Reshaping a minibinder against an Actinomycetes TIGR02391 family protein

The starting design is a helical minibinder of 94 residues that lays its first helix across a largely helical face of the target, a TIGR02391 family protein from Actinomycetes. All structures and binding outcomes here are computed estimates, and none has been measured.

Target sequence: MRAELRRRGAHPKVLVYCTQETLAENAFHASLEAAKSVFDRLRLLTGQQLDGARLVDAVLMPGAAGAPRVAINTGVTATERDEQKGFASLIKGLSSMYRNPAAHDPRLNRPVGDEELLELLTTLSMVHRRLDAAQ

Starting design: SADELRMQLMFIFLLIMGPYYMFLYNRRENGDPDAMRAAIAKAERRIRRAERLLDELEDEDDGDDDDDDDIDDFREMLEDARAMLEIMKARHAN

Here is the predicted structure of the unmutated complex.
């Protein structure tokens, strides 16, 4: 799985949580940590001390100045504005994922299989790369 | 259980939005109509599954105000996913 993630060009912020021998046992944990790291980056980029959906609304949605604090594009076209809103919605979903108490309960079955976890890790990699470009 | 349903809903939402966002990002560079059609079909199936899970969550989790807020949050997230699917469909039709 790590080699596949690297072959797909996975971001270092995703790969840091993945080892080949523990990934199959801990892929869900790796996705949680990669998701948390997205929020760490948003706080670092903006100096905000919020978490979860409140952080997303504060930094990824248009504020009083009319532009988001962390813009992933120029916001000139309707497509670009839809992209920004979609990115914000995706990040809100990430916060729900790691803030849910069930995420830390070892008794729960994993909600998805290994291919879906790989898809999620790929999504997290894309999120981190868009944040790189937004700097 | 309600906890399992919540976790499945969150994962399915991410599995809808990730490919959608990745597809929008890639469409400017690669406009393969067959890949677009497949992505739309997959997103539609995942949205329908998320809708069923949300209905089940409402049925199981009756009576708690905190649970009602959580359900409203999931409903809003699912509405966002539907809106974005319509954007994909509109671009495919062109």
């Amino acid at each position: 799985m790590r080699a596949e993630l690297r072959r797909r060009g996975a971001h270092p912020k995703v790969l840091v949580y993945c080892t080949q021998e523990t990934l199959a046992e801990n892929a869900f944990h790796a996705s949680l940590e990669a998701a948390k790291s997205v929020f760490d980056r948003l706080r670092l980029l903006t100096g905000q001390q919020l978490d979860g959906a409140r952080l997303v609304d504060a930094v990824l949605m248009p504020g009083a100045a009319g532009a988001p604090r962390v813009a992933i594009n120029t916001g000139v076209t309707a497509t670009e504005r839809d992209e920004q809103k979609g990115f914000a919605s995706l990040i809100k979903g990430l916060s729900s994922m790691y803030r849910n108490p069930a995420a830390h309960d070892p008794r729960l079955n994993r909600p998805v299989g290994d291919e879906e976890l790989l898809e999620l890790l790929t999504t997290l990699s894309m999120v981190h790369r868009r944040l790189d470009a937004a700097q | 259980s309600a906890d399992e349903l919540r976790m499945q809903l969150m994962f399915i939402f991410l599995l809808i939005m990730g490919p959608y966002y990745m597809f929008l990002y890639n469409r400017r560079e690669n406009g393969d109509p067959d890949a677009m059609r497949a992505a739309i079909a997959k997103a539609e199936r995942r949205i329908r599954r998320a809708e069923r899970l949300l209905d089940e969550l409402e049925d199981e989790d009756d009576g708690d105000d905190d649970d009602d807020d959580d359900i409203d949050d999931f409903r809003e997230m699912l509405e966002d996913a539907r809106a974005m699917l319509e954007i994909m469909k509109a671009r495919h039709a062109n």

Binder M7, F11 and L14 meet a hydrophobic stretch that includes target F28, M97 and L120, while binder Y21 sits farther along, near target F87 and R130. The second and third helices add a few contacts. Each variant is made from, and compared with, the best design so far, called the parent sequence. All changes are in the binder.

What does Y21->K/R46->N do to the binder's affinity for the target? Y21 lies against target I72, E83, F87 and M126 and hydrogen-bonds to R130. R46, on the second helix, forms a salt bridge with target E119.

Result: It lowers predicted affinity, and the variant finds no reliable binding position. Putting a charge in a partly hydrophobic site could be costly, as could removing the salt bridge, but the two effects cannot be separated.

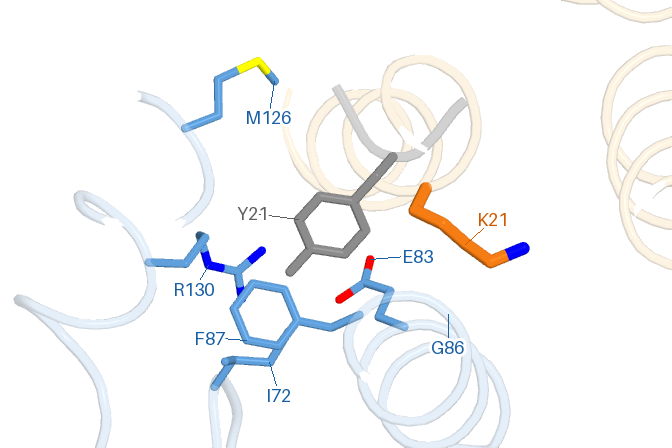
Y21->K among target I72, E83, F87, M126 and R130, with the old side chain gray, the new one orange and target residues blue. Throughout, dashed lines are the polar contacts of just the one model drawn; only those that persist from model to model count as bonds in the text.

Does G18->A/Y21->I strengthen binding? G18, in the first helix, only grazes target L90, T123 and M126, while Y21 makes its ring contacts and its bond to target R130.

Result: No, predicted binding stays about the same. A18 reaches target T123, and I21 rests on target G86, F87, L90 and M126 without the hydrogen bond. The new hydrophobic contacts may make up for what the tyrosine supplied.

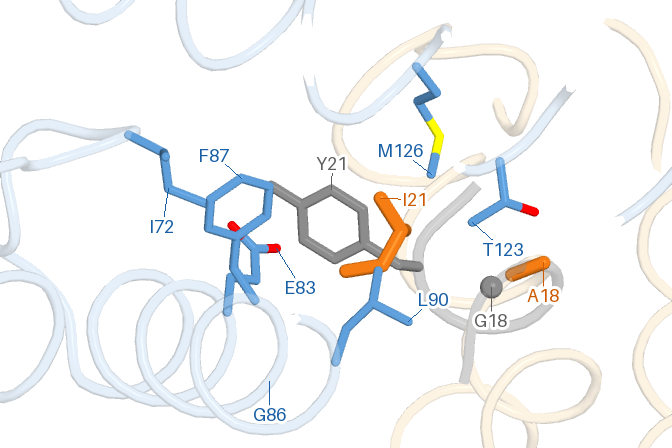
G18->A/Y21->I with target F87, L90, T123 and M126.

M7->I/I87->T: keep or toss, binding-wise? M7 sits against target F28, N100, A102 and A103. I87, on the third helix, touches target D82.

Result: Either. Predicted binding is essentially unaffected, so the parent sequence stays. I7 holds the same partners and adds target L108, while T87 makes no lasting contact. One hydrophobic side chain seems to stand in well for another at position 7.

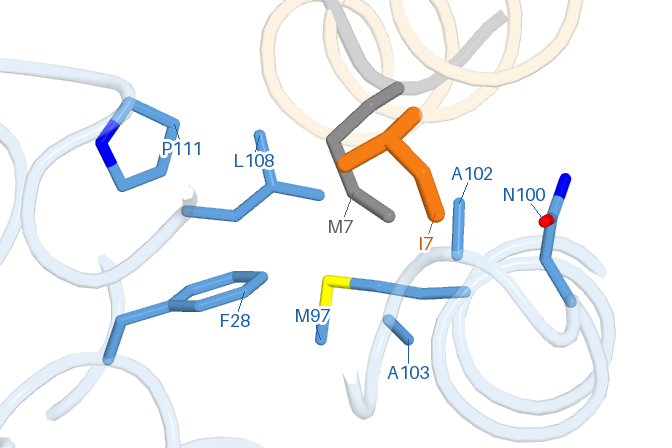
M7->I beside target F28, N100, A102, A103 and L108.

What does M7->I/Y25->A do to affinity? M7 occupies the patch by target F28, and Y25, far along the same helix, leans on target R130.

Result: Nothing meaningful; predicted affinity holds steady. I7 adds target P111 to the methionine's contacts, while binder F11 loses it. A25 only brushes target E83 and R130, which suggests the ring at position 25 is dispensable here.

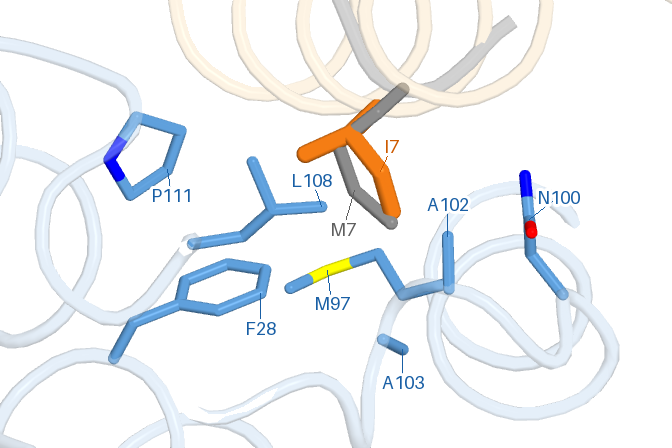
M7->I with target F28, A102, A103 and P111.

Does L15->M strengthen binding? L15, midway along the first helix, lies against the acidic target residues E116 and E119.

Result: No, modelled binding is about the same. M15 keeps both neighbors and reaches target L120, while binder F11 again slips off target P111. A flexible side chain of similar size appears to do much the same job.

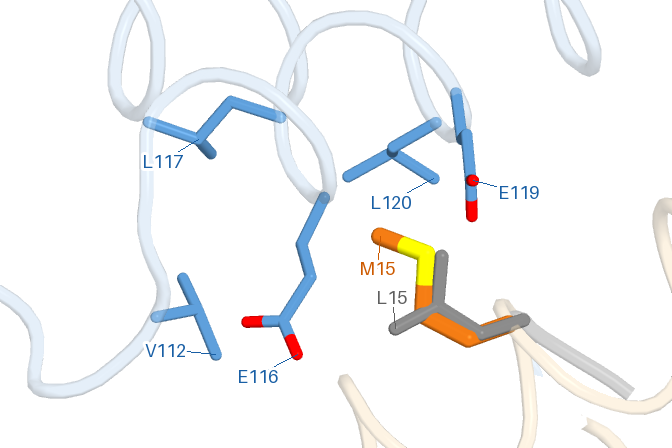
L15->M near target E116, E119 and L120.

F13->Y/L15->E: keep or toss? F13 rests on target S89 and G93, and L15 on target E116 and E119.

Result: Either, since computed binding hardly moves. Y13 hydrogen-bonds to the backbone of target S89. E15 brings negative charge close to both target glutamates, and binder R46 loses its salt bridge. The new bond may offset those costs, or this edge may simply tolerate charge.

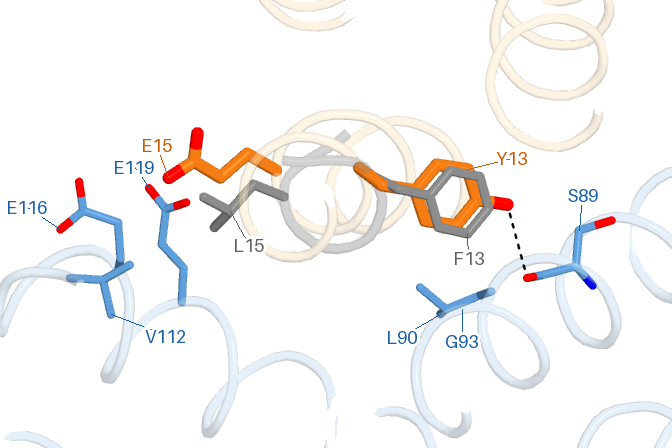
F13->Y/L15->E with target S89, G93, E116 and E119.

What does M7->Q/F13->Y do to affinity? M7 touches target F28, N100, A102 and A103, and F13 covers target S89 and G93.

Result: Predicted affinity holds steady. The polar Q7 retains only target F28, while Y13 keeps the old contacts and bonds to the backbone of target S89. Position 7 looks forgiving, although the tyrosine could be masking a loss.

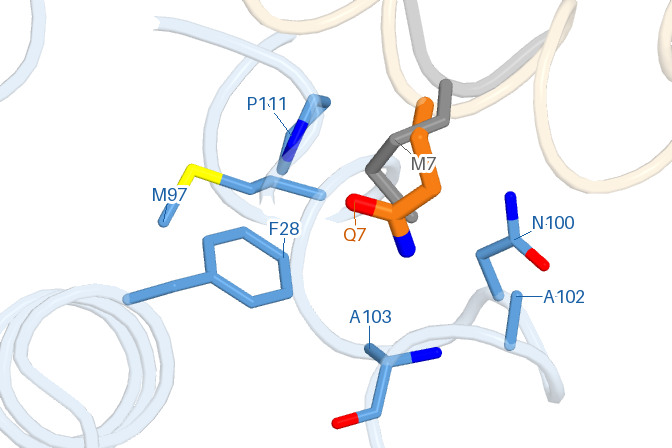
M7->Q beside target F28, N100, A102 and A103.

Does G18->K strengthen binding? With no side chain, G18 makes only glancing contact with target L90, T123 and M126.

Result: Yes, it strengthens predicted binding. K18 forms a salt bridge with target E119 and hydrogen-bonds to target T122 and T123. Lysine probably suits this spot because it is long enough to cross the gap and brings a positive charge to an acidic, polar surface. The benefit belongs to this single change, and K18 joins the parent sequence.

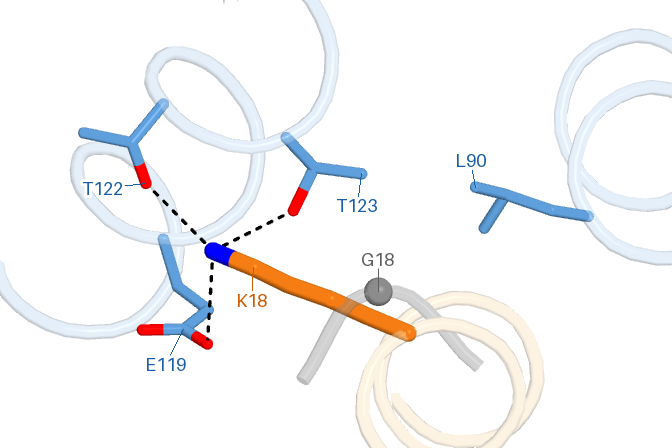
G18->K with target L90, E119, T122 and T123.

Q8->W/L15->W: keep or toss? In the parent sequence, Q8 hydrogen-bonds to the backbone of target P111, and L15 touches target E119.

Result: Toss; predicted binding worsens sharply, and no dependable complex emerges. Two bulky rings on the contact face may keep the helix from seating, and the glutamine's hydrogen bond is given up too. Neither change can be blamed alone.

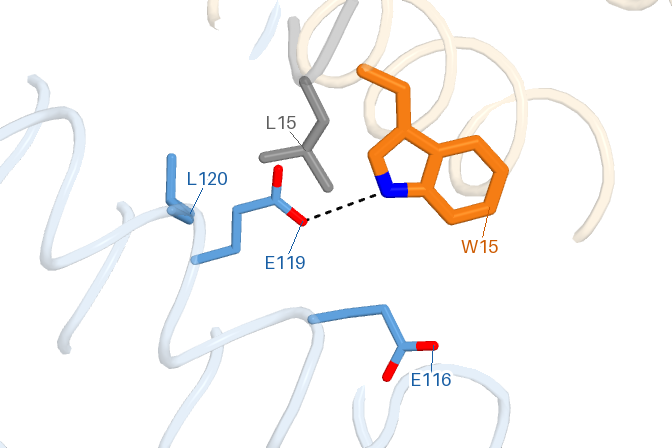
L15->W near target E116, E119 and L120.

What does Y21->H/R46->Y do to affinity? Y21 now hydrogen-bonds to both target E83 and R130, amid I72, F87 and M126. R46 has no consistent target partner in this parent sequence.

Result: It lowers predicted affinity. H21 bonds to the backbone of target F87 in place of the tyrosine's two partners, and Y46 finds no stable contact. Binder K18 also loses target T123, and binder L14 loses target L120. These losses may explain the drop, though either change could cause them.

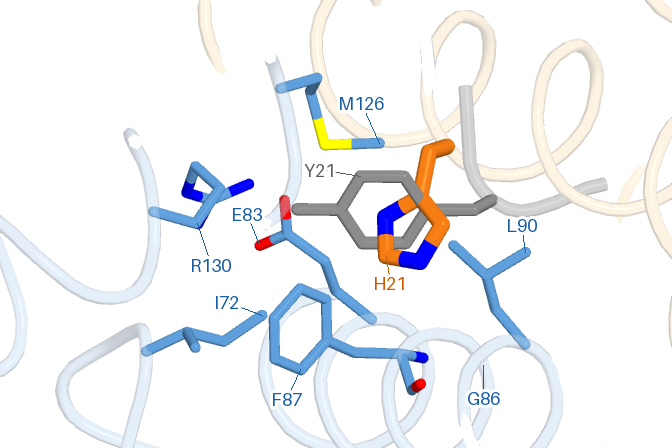
Y21->H among target E83, G86, F87, M126 and R130.

Does K18->L/Y21->F strengthen binding? K18 pairs with target E119, T122 and T123, and Y21 hydrogen-bonds to target E83 and R130.

Result: No, predicted binding gets much weaker, and the binder cannot be placed with confidence. Both replacements remove polar groups that were bonding to the target. Since isoleucine was tolerated at position 21 alongside A18, losing the lysine is a plausible part of the cause, but it is not isolated.

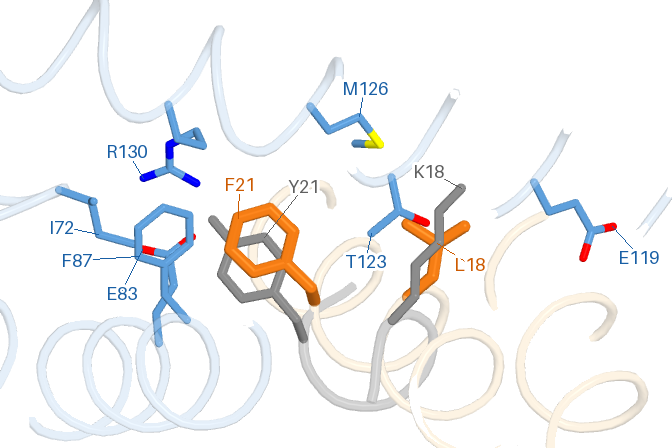
K18->L/Y21->F with target E83, E119, T123 and R130.

R49->H: keep or toss? R49, on the second helix, just skims target E116.

Result: Either. Predicted binding is much the same, and the parent sequence stands. H49 has no regular contact with the target, and the arginine probably had little to lose.

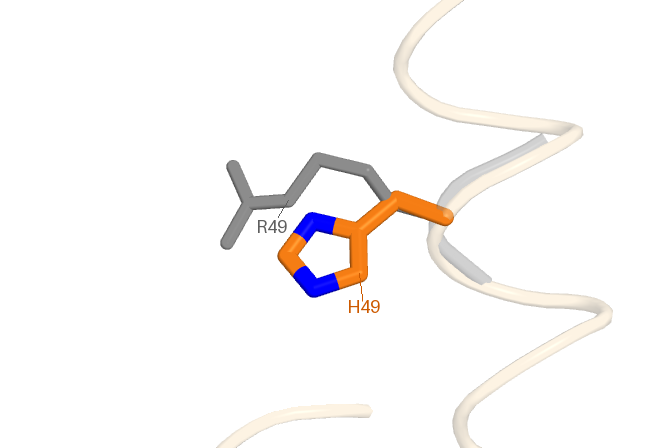
R49->H, with the old binder laid onto the new pose and no target residue near enough to draw.

What does L15->W/Y25->L do to affinity? L15 touches target E119, and Y25 lies against target E83 and R130.

Result: It lowers predicted affinity and leaves the binder's placement uncertain. Position 25 accepted alanine earlier, whereas both variants carrying W15 lose ground. That points toward tryptophan being too bulky at position 15, without proving it.

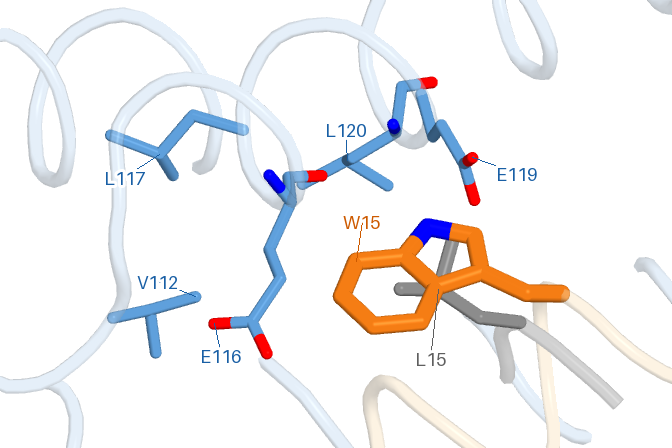
L15->W beside target V112, E116, E119 and L120.

Does M7->I/L14->Y strengthen binding? Here M7 touches target F28 and P111, and L14 sits on target M97 and L120.

Result: Yes, it greatly strengthens predicted binding, and both changes enter the parent sequence. I7 adds target A102 and A103. Y14 spreads over target L90, G93, L94, M97, L120 and T123 and hydrogen-bonds to the L90 backbone. Earlier variants with I7 were neutral, so fuller packing at position 14 may contribute, but the tyrosine is never tested alone.

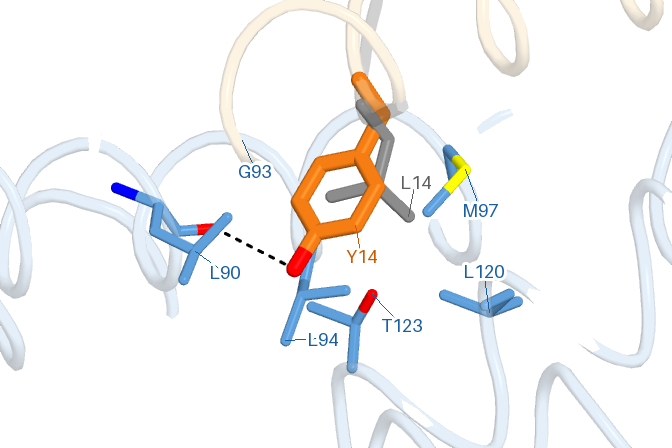
L14->Y among target L90, G93, L94, M97, L120 and T123.

E4->L/Y14->T: keep or toss? E4, near the start of the first helix, touches target L108. Y14 fills the patch between target L90 and L120 and bonds to the L90 backbone.

Result: Keep; predicted binding improves, and both changes are carried forward. L4 rests on target P111, and T14 touches only target L94. Meanwhile binder I7 gains target L108, and binder L15 trades target E116 for L120 and T123. A large ring at position 14 is evidently not required. Leucine may suit the hydrophobic loop better than glutamate, or the helix may settle differently, but the contacts do not decide this.

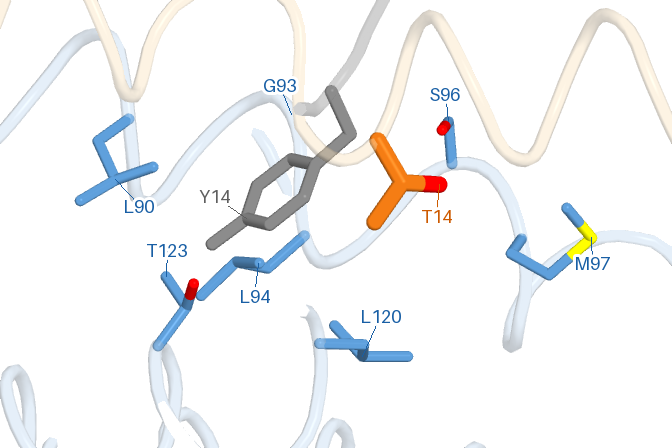
Y14->T with target L90, L94, M97 and L120.

What does F11->L/L15->F do to affinity? F11 nestles among target M97, V112, E116, L117 and L120, and L15 lies on target E119, L120 and T123.

Result: It lowers predicted affinity considerably, and the binder shifts position. L11 retains only target V112 and L120, while F15 sits on target E116 and E119. Binder Q8 loses its backbone hydrogen bond, and binder T14 leaves target L94. An underfilled site at position 11 and crowding at position 15 are both plausible causes.

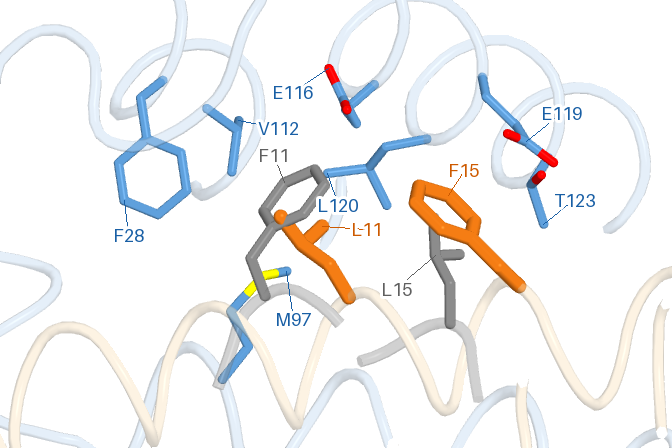
F11->L/L15->F with target M97, V112, E116, E119 and L120.

The best design overall is the one reached with E4->L/Y14->T. Relative to the start it carries E4->L/M7->I/L14->T/G18->K, and it is predicted to bind far better, with a confidently modelled interface.

Final design: SADLLRIQLMFIFTLIMKPYYMFLYNRRENGDPDAMRAAIAKAERRIRRAERLLDELEDEDDGDDDDDDDIDDFREMLEDARAMLEIMKARHAN

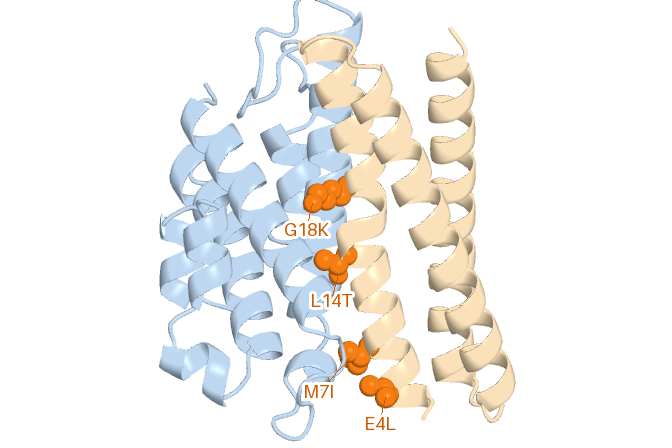
The whole final complex, with the target pale blue, the binder pale orange and side chains that differ from the start as orange spheres.

For this target, the predictions favor a long helix that combines hydrophobic packing with well-placed polar groups. At its start, binder L4 and I7 cover the patch around target F28, L108 and P111, Q8 bonds to the target backbone, and aromatic F11 fills the site by target M97 and L120. Position 14 accommodates tyrosine or threonine, each in the company of another change. The clearest single preference is lysine at binder position 18, reaching target E119 and T123. Tyrosine at 21 supplies both packing and hydrogen bonds to target E83 and R130, although isoleucine is tolerated in one pairing.

Around this core, binder K42, R46 and R49 meet target E119 and E116, and binder R27, R28 and R91 meet target D82 and E83, though none is shown to be essential. The predictions favor a moderately sized side chain such as leucine or methionine at position 15. They argue against large rings there, against shrinking F11, and against stripping the polar groups from positions 18 and 21 together, with the caution that each warning comes from paired changes.